Interviewer: The target is an IclR family transcriptional regulator from Flavobacteriaceae.

Target sequence: MSKAKYNAPALDKGLDILEFLSKEGIPLSQLEIAQGINRTPSEIYRMLVCLEERGYLLRGFNAGKYRLSLKMYSLSHTHTPFDELMRVAKYPMQTLSEVTRQSCHLSIMNNDQLLVISQVRSPSAVSLSIEEGTHFPLSKTISGITILSMISSEKRDAILSRDIHFKNWTKKEKEKLKKEIDIVEKEGYQLSESKLTSGITDIAIPIGLKNSDLTAVLALSVFSSNLKEIDKNFLINQLKNAQKEINQFIIG

Starting minibinder: MAKIKIEVNPDADLDEIEKELAKLRKDFSDSKIKEVLEKVKEGWTVELEPSDDEDGPFVIKVRKR

Predicted starting complex, target first:
């Protein structure tokens, strides 16, 4: 009862439907959706009708199953400040991957986390891939540290105070993170072994202006075992070339 | 959360796939490399996902082409 004034049950159910269908990635019946979100079919019927009528869901004739339409994709591309970034980054990222023979990805900050918004796979027979839409902790990724270098110290401290990983770090580990941020501020990039995935080395470089809605990070992900055979300076220079190309279109 | 994958190009030459995976032998056992090559020969699309296994940090996933 006391929680009802901040509660929107019909909206919550509609969002649950959308998120569940997105997670499953296949068409699902009303019953399957209801079971997946711990609701009854009758509870969600009106939400399904509304979402279908508003164009968020499509229903197949043969099975009566629901799937996501492209409406959410369209909405994300018309109302995000990153639409221009993604458009102008496409060719530079393709070139970067082709020239270096490595996978690259473009990421932003979203809800105190790193969000991957675009990736280009290496042209090699075996390539690294990071799924677009994936979130990572800012404190535990080189790309996240690069984002932290692009925001004010006040905002950075606030974000880190809420980070469950950072809270549990020793004083030495916290000081190391601050030094890593300083390195990006001084050098304009950072190269380090991944803190999350053994055997991977990331090289990250900032995109855009400090404290900007268009602040992002561009990174190469490289198998650490291959890095002994690759000129690190070549990779860094190619990242700088891609950064320059992208920045000239979004900064002017 | 950590959705880093390794993708194997199913149209690539098997010798090239083997050479690229052999460069990563620290990350893959020889038996894993052989298994990947067999799945590609059988016509599967192969992806490798991280796991906590000490003998191979990646798990083999397959799907029909």
């Amino acid at each position: 009862m006391s929680k009802a004034k901040y509660n929107a049950p019909a909206l919550d159910k509609g969002l649950d439907i959308l998120e569940f269908l997105s997670k499953e990635g296949i068409p699902l019946s009303q019953l399957e959706i209801a079971q997946g979100i711990n609701r009854t079919p009758s509870e969600i019927y009106r939400m399904l009708v509304c979402l279908e009528e508003r164009g968020y869901l499509l229903r197949g004739f043969n099975a009566g199953k629901y799937r996501l339409s492209l409406k959410m994709y369209s909405l994300s591309h018309t109302h995000t400040p990153f639409d221009e970034l993604m458009r102008v980054a496409k060719y530079p990222m393709q070139t970067l991957s082709e020239v270096t023979r490595q996978s690259c990805h473009l990421s932003i900050m979203n809800n105190d986390q790193l969000l991957v918004i675009s990736q280009v796979r290496s042209p090699s027979a075996v390539s690294l891939s990071i799924e677009e839409g994936t979130h990572f902790p800012l404190s535990k990724t080189i790309s996240g540290i690069t984002i932290l270098s692009m925001i004010s110290s006040e905002k950075r401290d606030a974000i880190l105070s809420r980070d469950i990983h950072f809270k549990n770090w020793t004083k030495k580990e916290k000081e190391k993170l601050k030094k890593e941020i300083d390195i990006v501020e001084k050098e304009g990039y950072q190269l380090s072994e991944s803190k999350l995935t053994s055997g991977i080395t990331d090289i990250a470089i900032p995109i855009g202006l400090k404290n900007s809605d268009l602040t992002a990070v561009l990174a190469l992900s490289v198998f650490s075992s291959n890095l002994k055979e690759i000129d690190k300076n070549f990779l860094i220079n190619q990242l700088k070339n891609a950064q320059k190309e992208i920045n000239q279109f979004i900064i002017g | 959360m950590a959705k880093i994958k390794i993708e194997v190009n199913p149209d690539a030459d098997l010798d090239e796939i083997e050479k690229e995976l052999a460069k990563l032998r620290k990350d893959f056992s020889d038996s894993k490399i052989k298994e990947v090559l067999e799945k590609v020969k059988e016509g599967w699309t192969v992806e490798l996902e991280p796991s906590d296994d000490e003998d191979g940090p990646f798990v083999i996933k397959v799907r029909k082409r």

Designer: All structures and outcomes here are computed predictions, untested by experiment.

Interviewer: What does A12T/K23N do to the binder?

Designer: It ranks worse, so we keep the starting design. In a binder loop, T12 meets the target's A125 just as alanine does. On the first helix, the shorter N23 loses lysine's backbone hydrogen bond to the target's S225 and only grazes that region. That loss may matter, though the binder's E20 gains hydrogen bonds and neither replacement is tested alone.

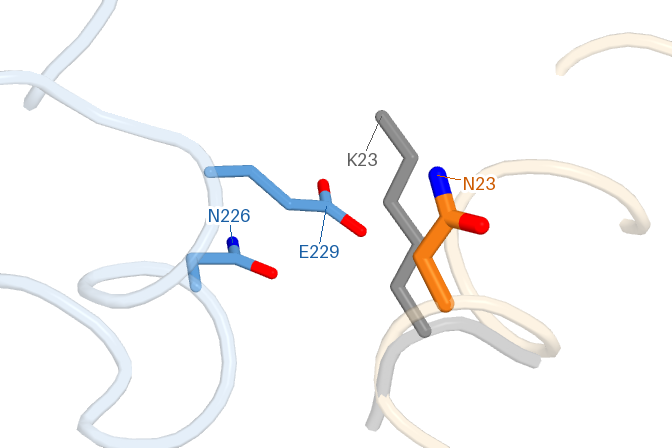
K23N near target N226 and E229, with the old side chain gray, the new one orange and target residues blue. These views use one predicted model apiece and draw its polar contacts as dashes; the text follows the consensus of the predictions, so the two can differ.

Interviewer: What about K5W/E7L, on the first strand?

Designer: It ranks about the same and is set aside. Both positions keep their backbone hydrogen bonds to the target's strand. W5 adds contact with target S129, I130 and E131, while L7 gives up glutamate's salt bridge to R121 and hydrogen bond to S129. These changes may cancel, or the backbone pairing may matter more than either side chain.

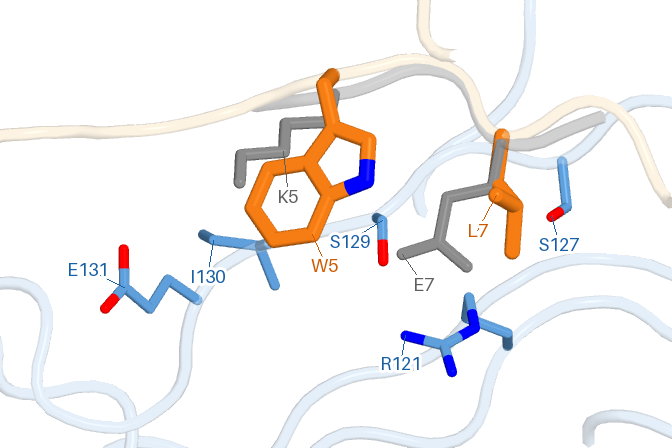
K5W and E7L beside target R121, S127, S129, I130 and E131.

Interviewer: And V8M/L24M?

Designer: No real change is predicted, so neither stays. The longer M8 reaches the target's V126 from the strand. M24, on the helix, retains leucine's contact with target F223 and also meets V126. The extra nonpolar contact brings no evident benefit.

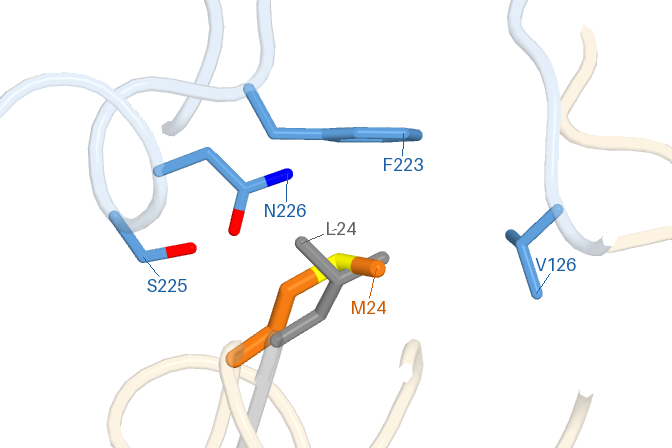
L24M with target V126, F223, S225 and N226.

Interviewer: How does M1G/K23R fare?

Designer: It ranks level with the start, which remains the best design so far. Neither residue at the binder's tip holds a lasting contact. R23 trades the backbone hydrogen bond to target S225 for a salt bridge with E229, apparently an even exchange.

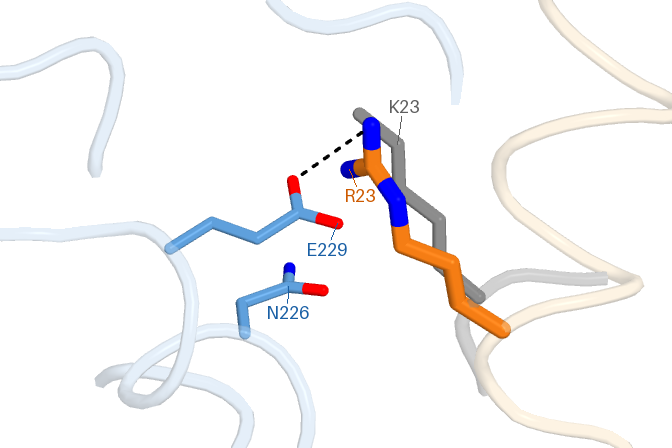
K23R near target N226 and E229.

Interviewer: What happens with D27L/F58W?

Designer: This mutant is predicted to strengthen binding and becomes the best design so far. On the helix, D27 only skims the target's F223, whereas leucine settles against it. In a loop, F58 has no lasting contact, but the larger tryptophan reaches target T197. A nonpolar side chain plausibly suits the aromatic ring better than a carboxylate, though either replacement could supply the gain.

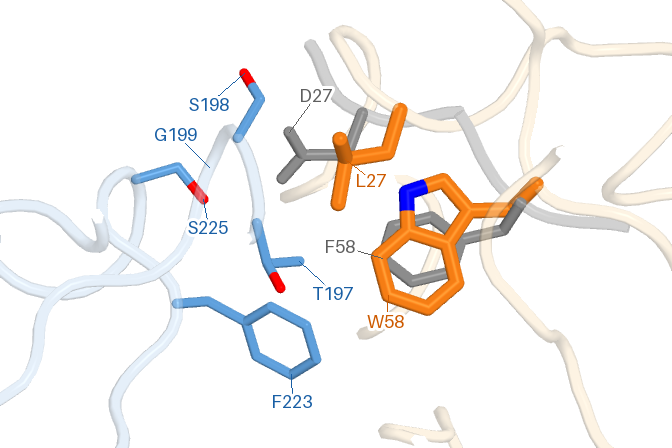
D27L and F58W with target T197, S198, G199, F223 and S225.

Interviewer: What does N9D/L21E do on that background?

Designer: It is expected to be a much weaker binder, and we drop it. D9 preserves the loop's backbone hydrogen bond and contact with target A125. On the helix, E21 loses leucine's contact with target V126, and K23's bond to target S225 also disappears. Putting a charge in place of a hydrophobic contact is the likelier cause, though D9 could contribute.

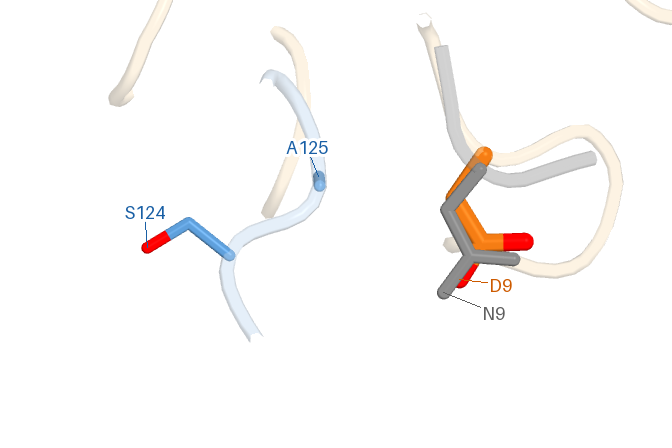
N9D beside target S124 and A125.

Interviewer: And I6E/E7M, back on the strand?

Designer: That ranks far worse, so both are discarded. E6 still touches the target's F223, but sets a carboxylate where isoleucine offers a nonpolar surface, probably at a cost in shedding water. M7 keeps the backbone bond to target S127 but loses the R121 salt bridge and S129 hydrogen bond. The earlier E7L mutant loses those too without falling, which points toward I6E.

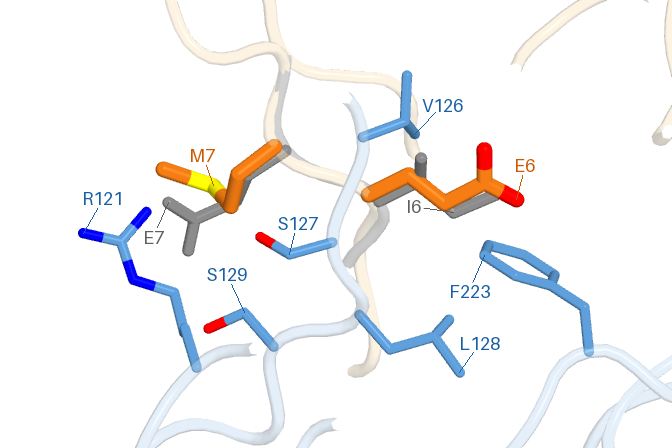
I6E and E7M with target R121, V126, S127, L128, S129 and F223.

Interviewer: What comes of A12K/L27F?

Designer: The ranking hardly moves, and we keep neither. K12 still touches target A125 but brings its positive charge near the target's R101. F27 maintains contact with target F223 and adds G199. Position 27 seems to have room for an aromatic ring, with no clear advantage.

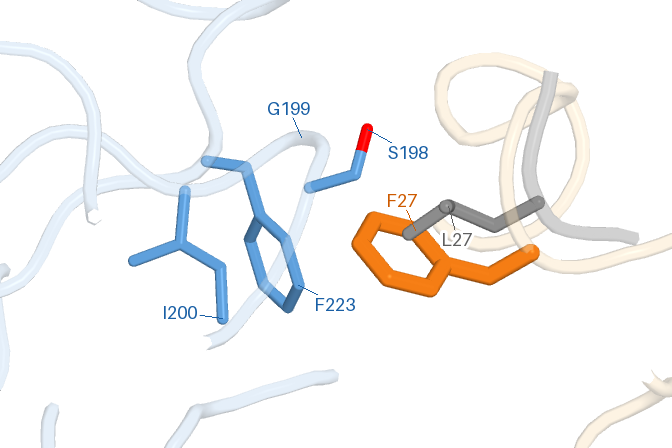
L27F with target S198, G199, I200 and F223.

Interviewer: How about L24T/L27M?

Designer: It is expected neither to help nor to hurt, so both leucines stay. The smaller T24 still meets the target's F223, and flexible M27 reaches G199 and I200 as well as F223. This face of the helix appears to accept several uncharged shapes.

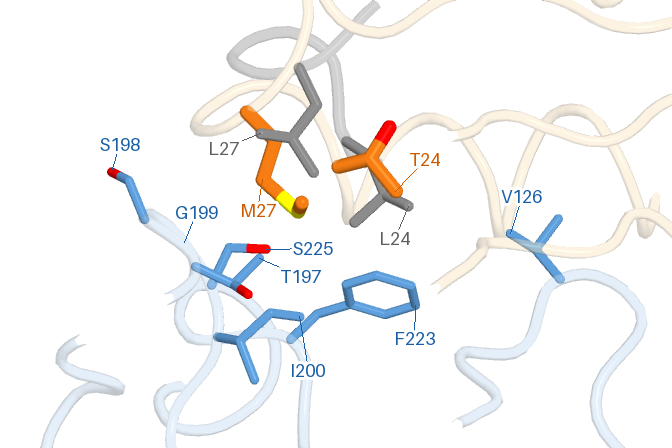
L24T and L27M with target V126, T197, S198, G199, I200, F223 and S225.

Interviewer: What is the prediction for E16A/K23R?

Designer: Essentially a tie, leaving the best design so far unchanged. A16 gives up most of glutamate's contact with target A125, while the binder's E20 gains contact there and may compensate. In this comparison, lysine and arginine at 23 both bond to target S225 through backbone and form a salt bridge with E229.

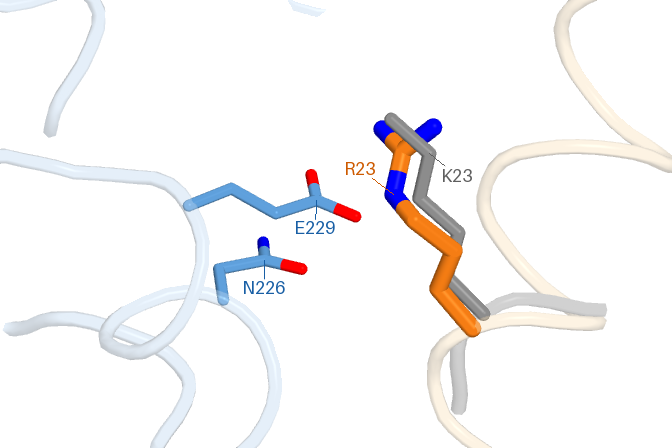
K23R alongside target N226 and E229.

Interviewer: And A2G/I6M?

Designer: This also ranks about the same and is not retained. Near the binder's tip, G2 gains a backbone hydrogen bond with target H135. M6 holds on to target F223 and adds V126. Its tolerance, set against the glutamate mutant, suggests that position 6 needs nonpolar character more than a particular shape.

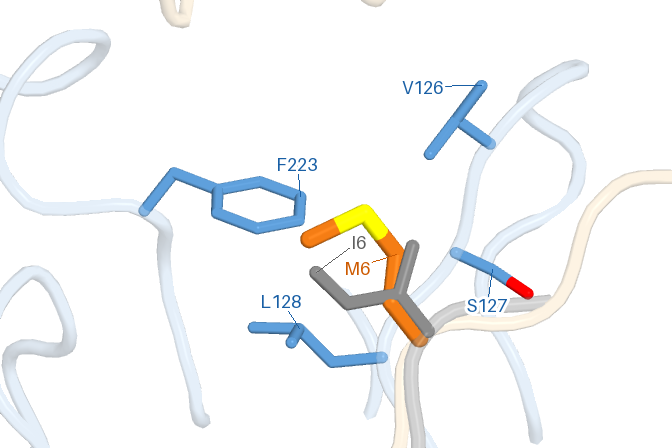
I6M with target V126, S127, L128 and F223.

Interviewer: What does K3G/E7M do?

Designer: It is expected to help, and becomes the best design so far. K3, just before the strand, only brushes the target, whereas G3 makes a backbone hydrogen bond with target E131. Glycine's flexibility may let the strand pairing extend. M7 lies against target R121 and S129 and keeps its backbone bond to S127, without the salt bridge. We cannot divide the credit, but M7's presence here further implicates I6E in the earlier fall.

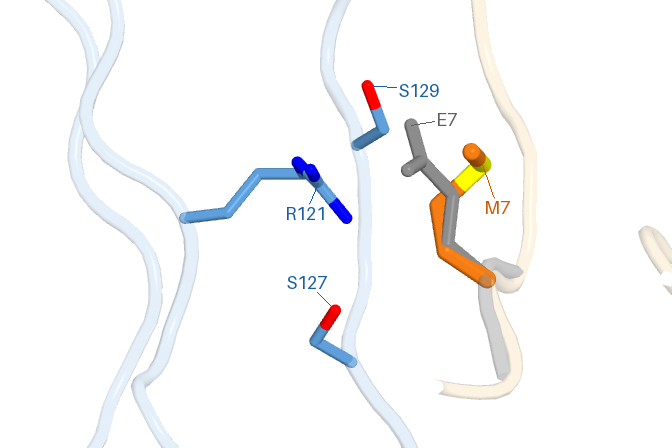
E7M beside target R121, S127 and S129.

Interviewer: How does A12E/L24E compare with that?

Designer: It is predicted to weaken binding, so we leave it behind. E12 still touches target A125. E24 gains a hydrogen bond to target S225, but puts a charge against F223, where mutants with methionine or threonine hold their ranking. Partly burying that charge may cost more than the bond returns. E12 could share responsibility, and the binder's I4 and E16 lose contacts too.

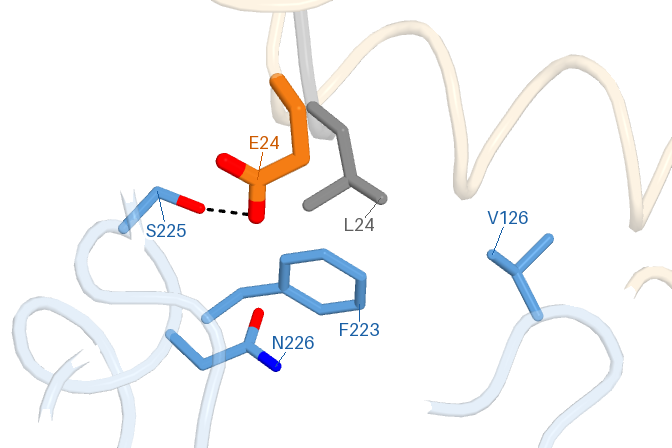
L24E with target V126, F223, S225 and N226.

Interviewer: What about I4V/V8I?

Designer: Predicted binding is about unchanged, and neither is adopted. On the strand, the smaller V4 still meets target I130 and F136, while the larger I8 reaches V126. As with methionine at 8, reaching that valine brings no evident gain.

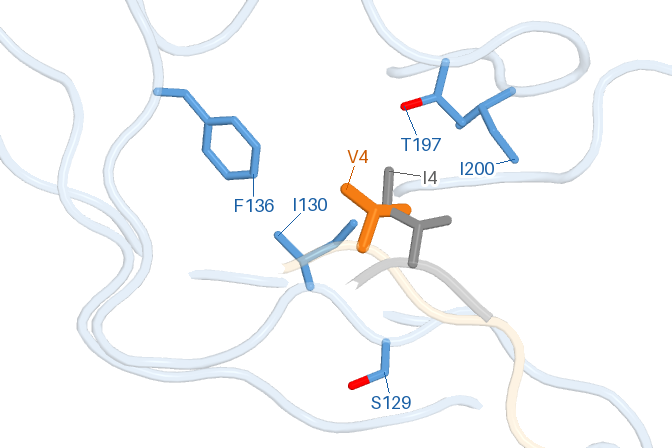
I4V with target S129, I130, F136, T197 and I200.

Interviewer: And M1S/K23R?

Designer: The mutant ranks no better or worse and is set aside. Serine gives up the contact M1 now makes with target L196, suggesting that it contributes little. R23 keeps the backbone bond to target S225, again behaving much like lysine.

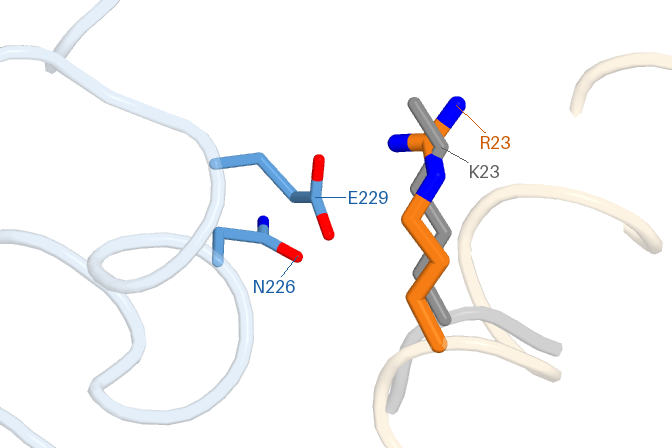
K23R next to target N226 and E229.

Interviewer: What happens with L21F/E54Q?

Designer: It ranks alongside the best design so far, which we keep. F21 preserves leucine's contact with target V126, unlike glutamate, consistent with a preference for hydrophobic residues there. In a binder loop, E54 only grazes target S198, and Q54 makes no lasting contact.

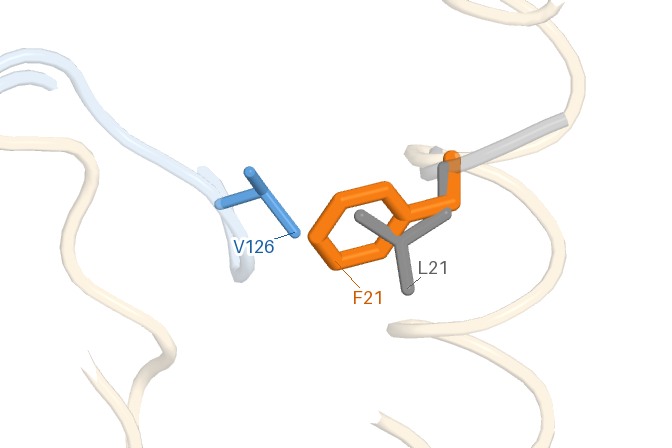
L21F beside target V126.

Interviewer: Which design is best overall?

Designer: The one carrying K3G/E7M/D27L/F58W. It ranks far better than the start, and its interface is predicted with confidence.

Final sequence: MAGIKIMVNPDADLDEIEKELAKLRKLFSDSKIKEVLEKVKEGWTVELEPSDDEDGPWVIKVRKR

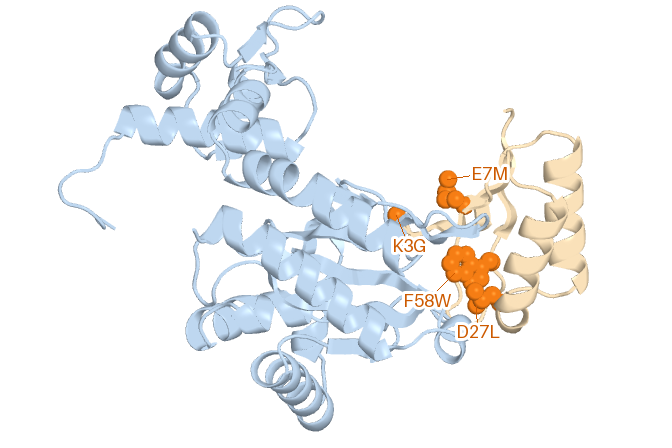
The final complex, with the target pale blue, the binder pale orange and side chains that differ from the start as orange spheres.

Interviewer: What does this target want from a binder?

Designer: The predictions favor backbone pairing supported by nonpolar side chains. Binder positions 3, 5, 7 and 9 hydrogen-bond to the backbone of target E131, S129, S127 and A125. Glycine at 3 with methionine at 7 is favored, and the salt bridge to target R121 appears dispensable.

Beside that pairing, the modelled interface uses isoleucine or valine at 4 against target I130 and F136, isoleucine or methionine at 6 against F223, and leucine or phenylalanine at 21 against V126. Binder positions 24 and 27 also meet F223 and accept several uncharged side chains, with leucine serving at both. Tryptophan at 58, introduced along with L27, reaches target T197. Lysine or arginine suits 23, near target S225 and E229.

The predictions disfavor glutamate at binder positions 6, 21 and 24, and possibly asparagine at 23, although each is seen only alongside another replacement. Adding contacts often changes nothing, so the priority they suggest is to preserve the strand pairing and keep these charges off the target's V126 and F223.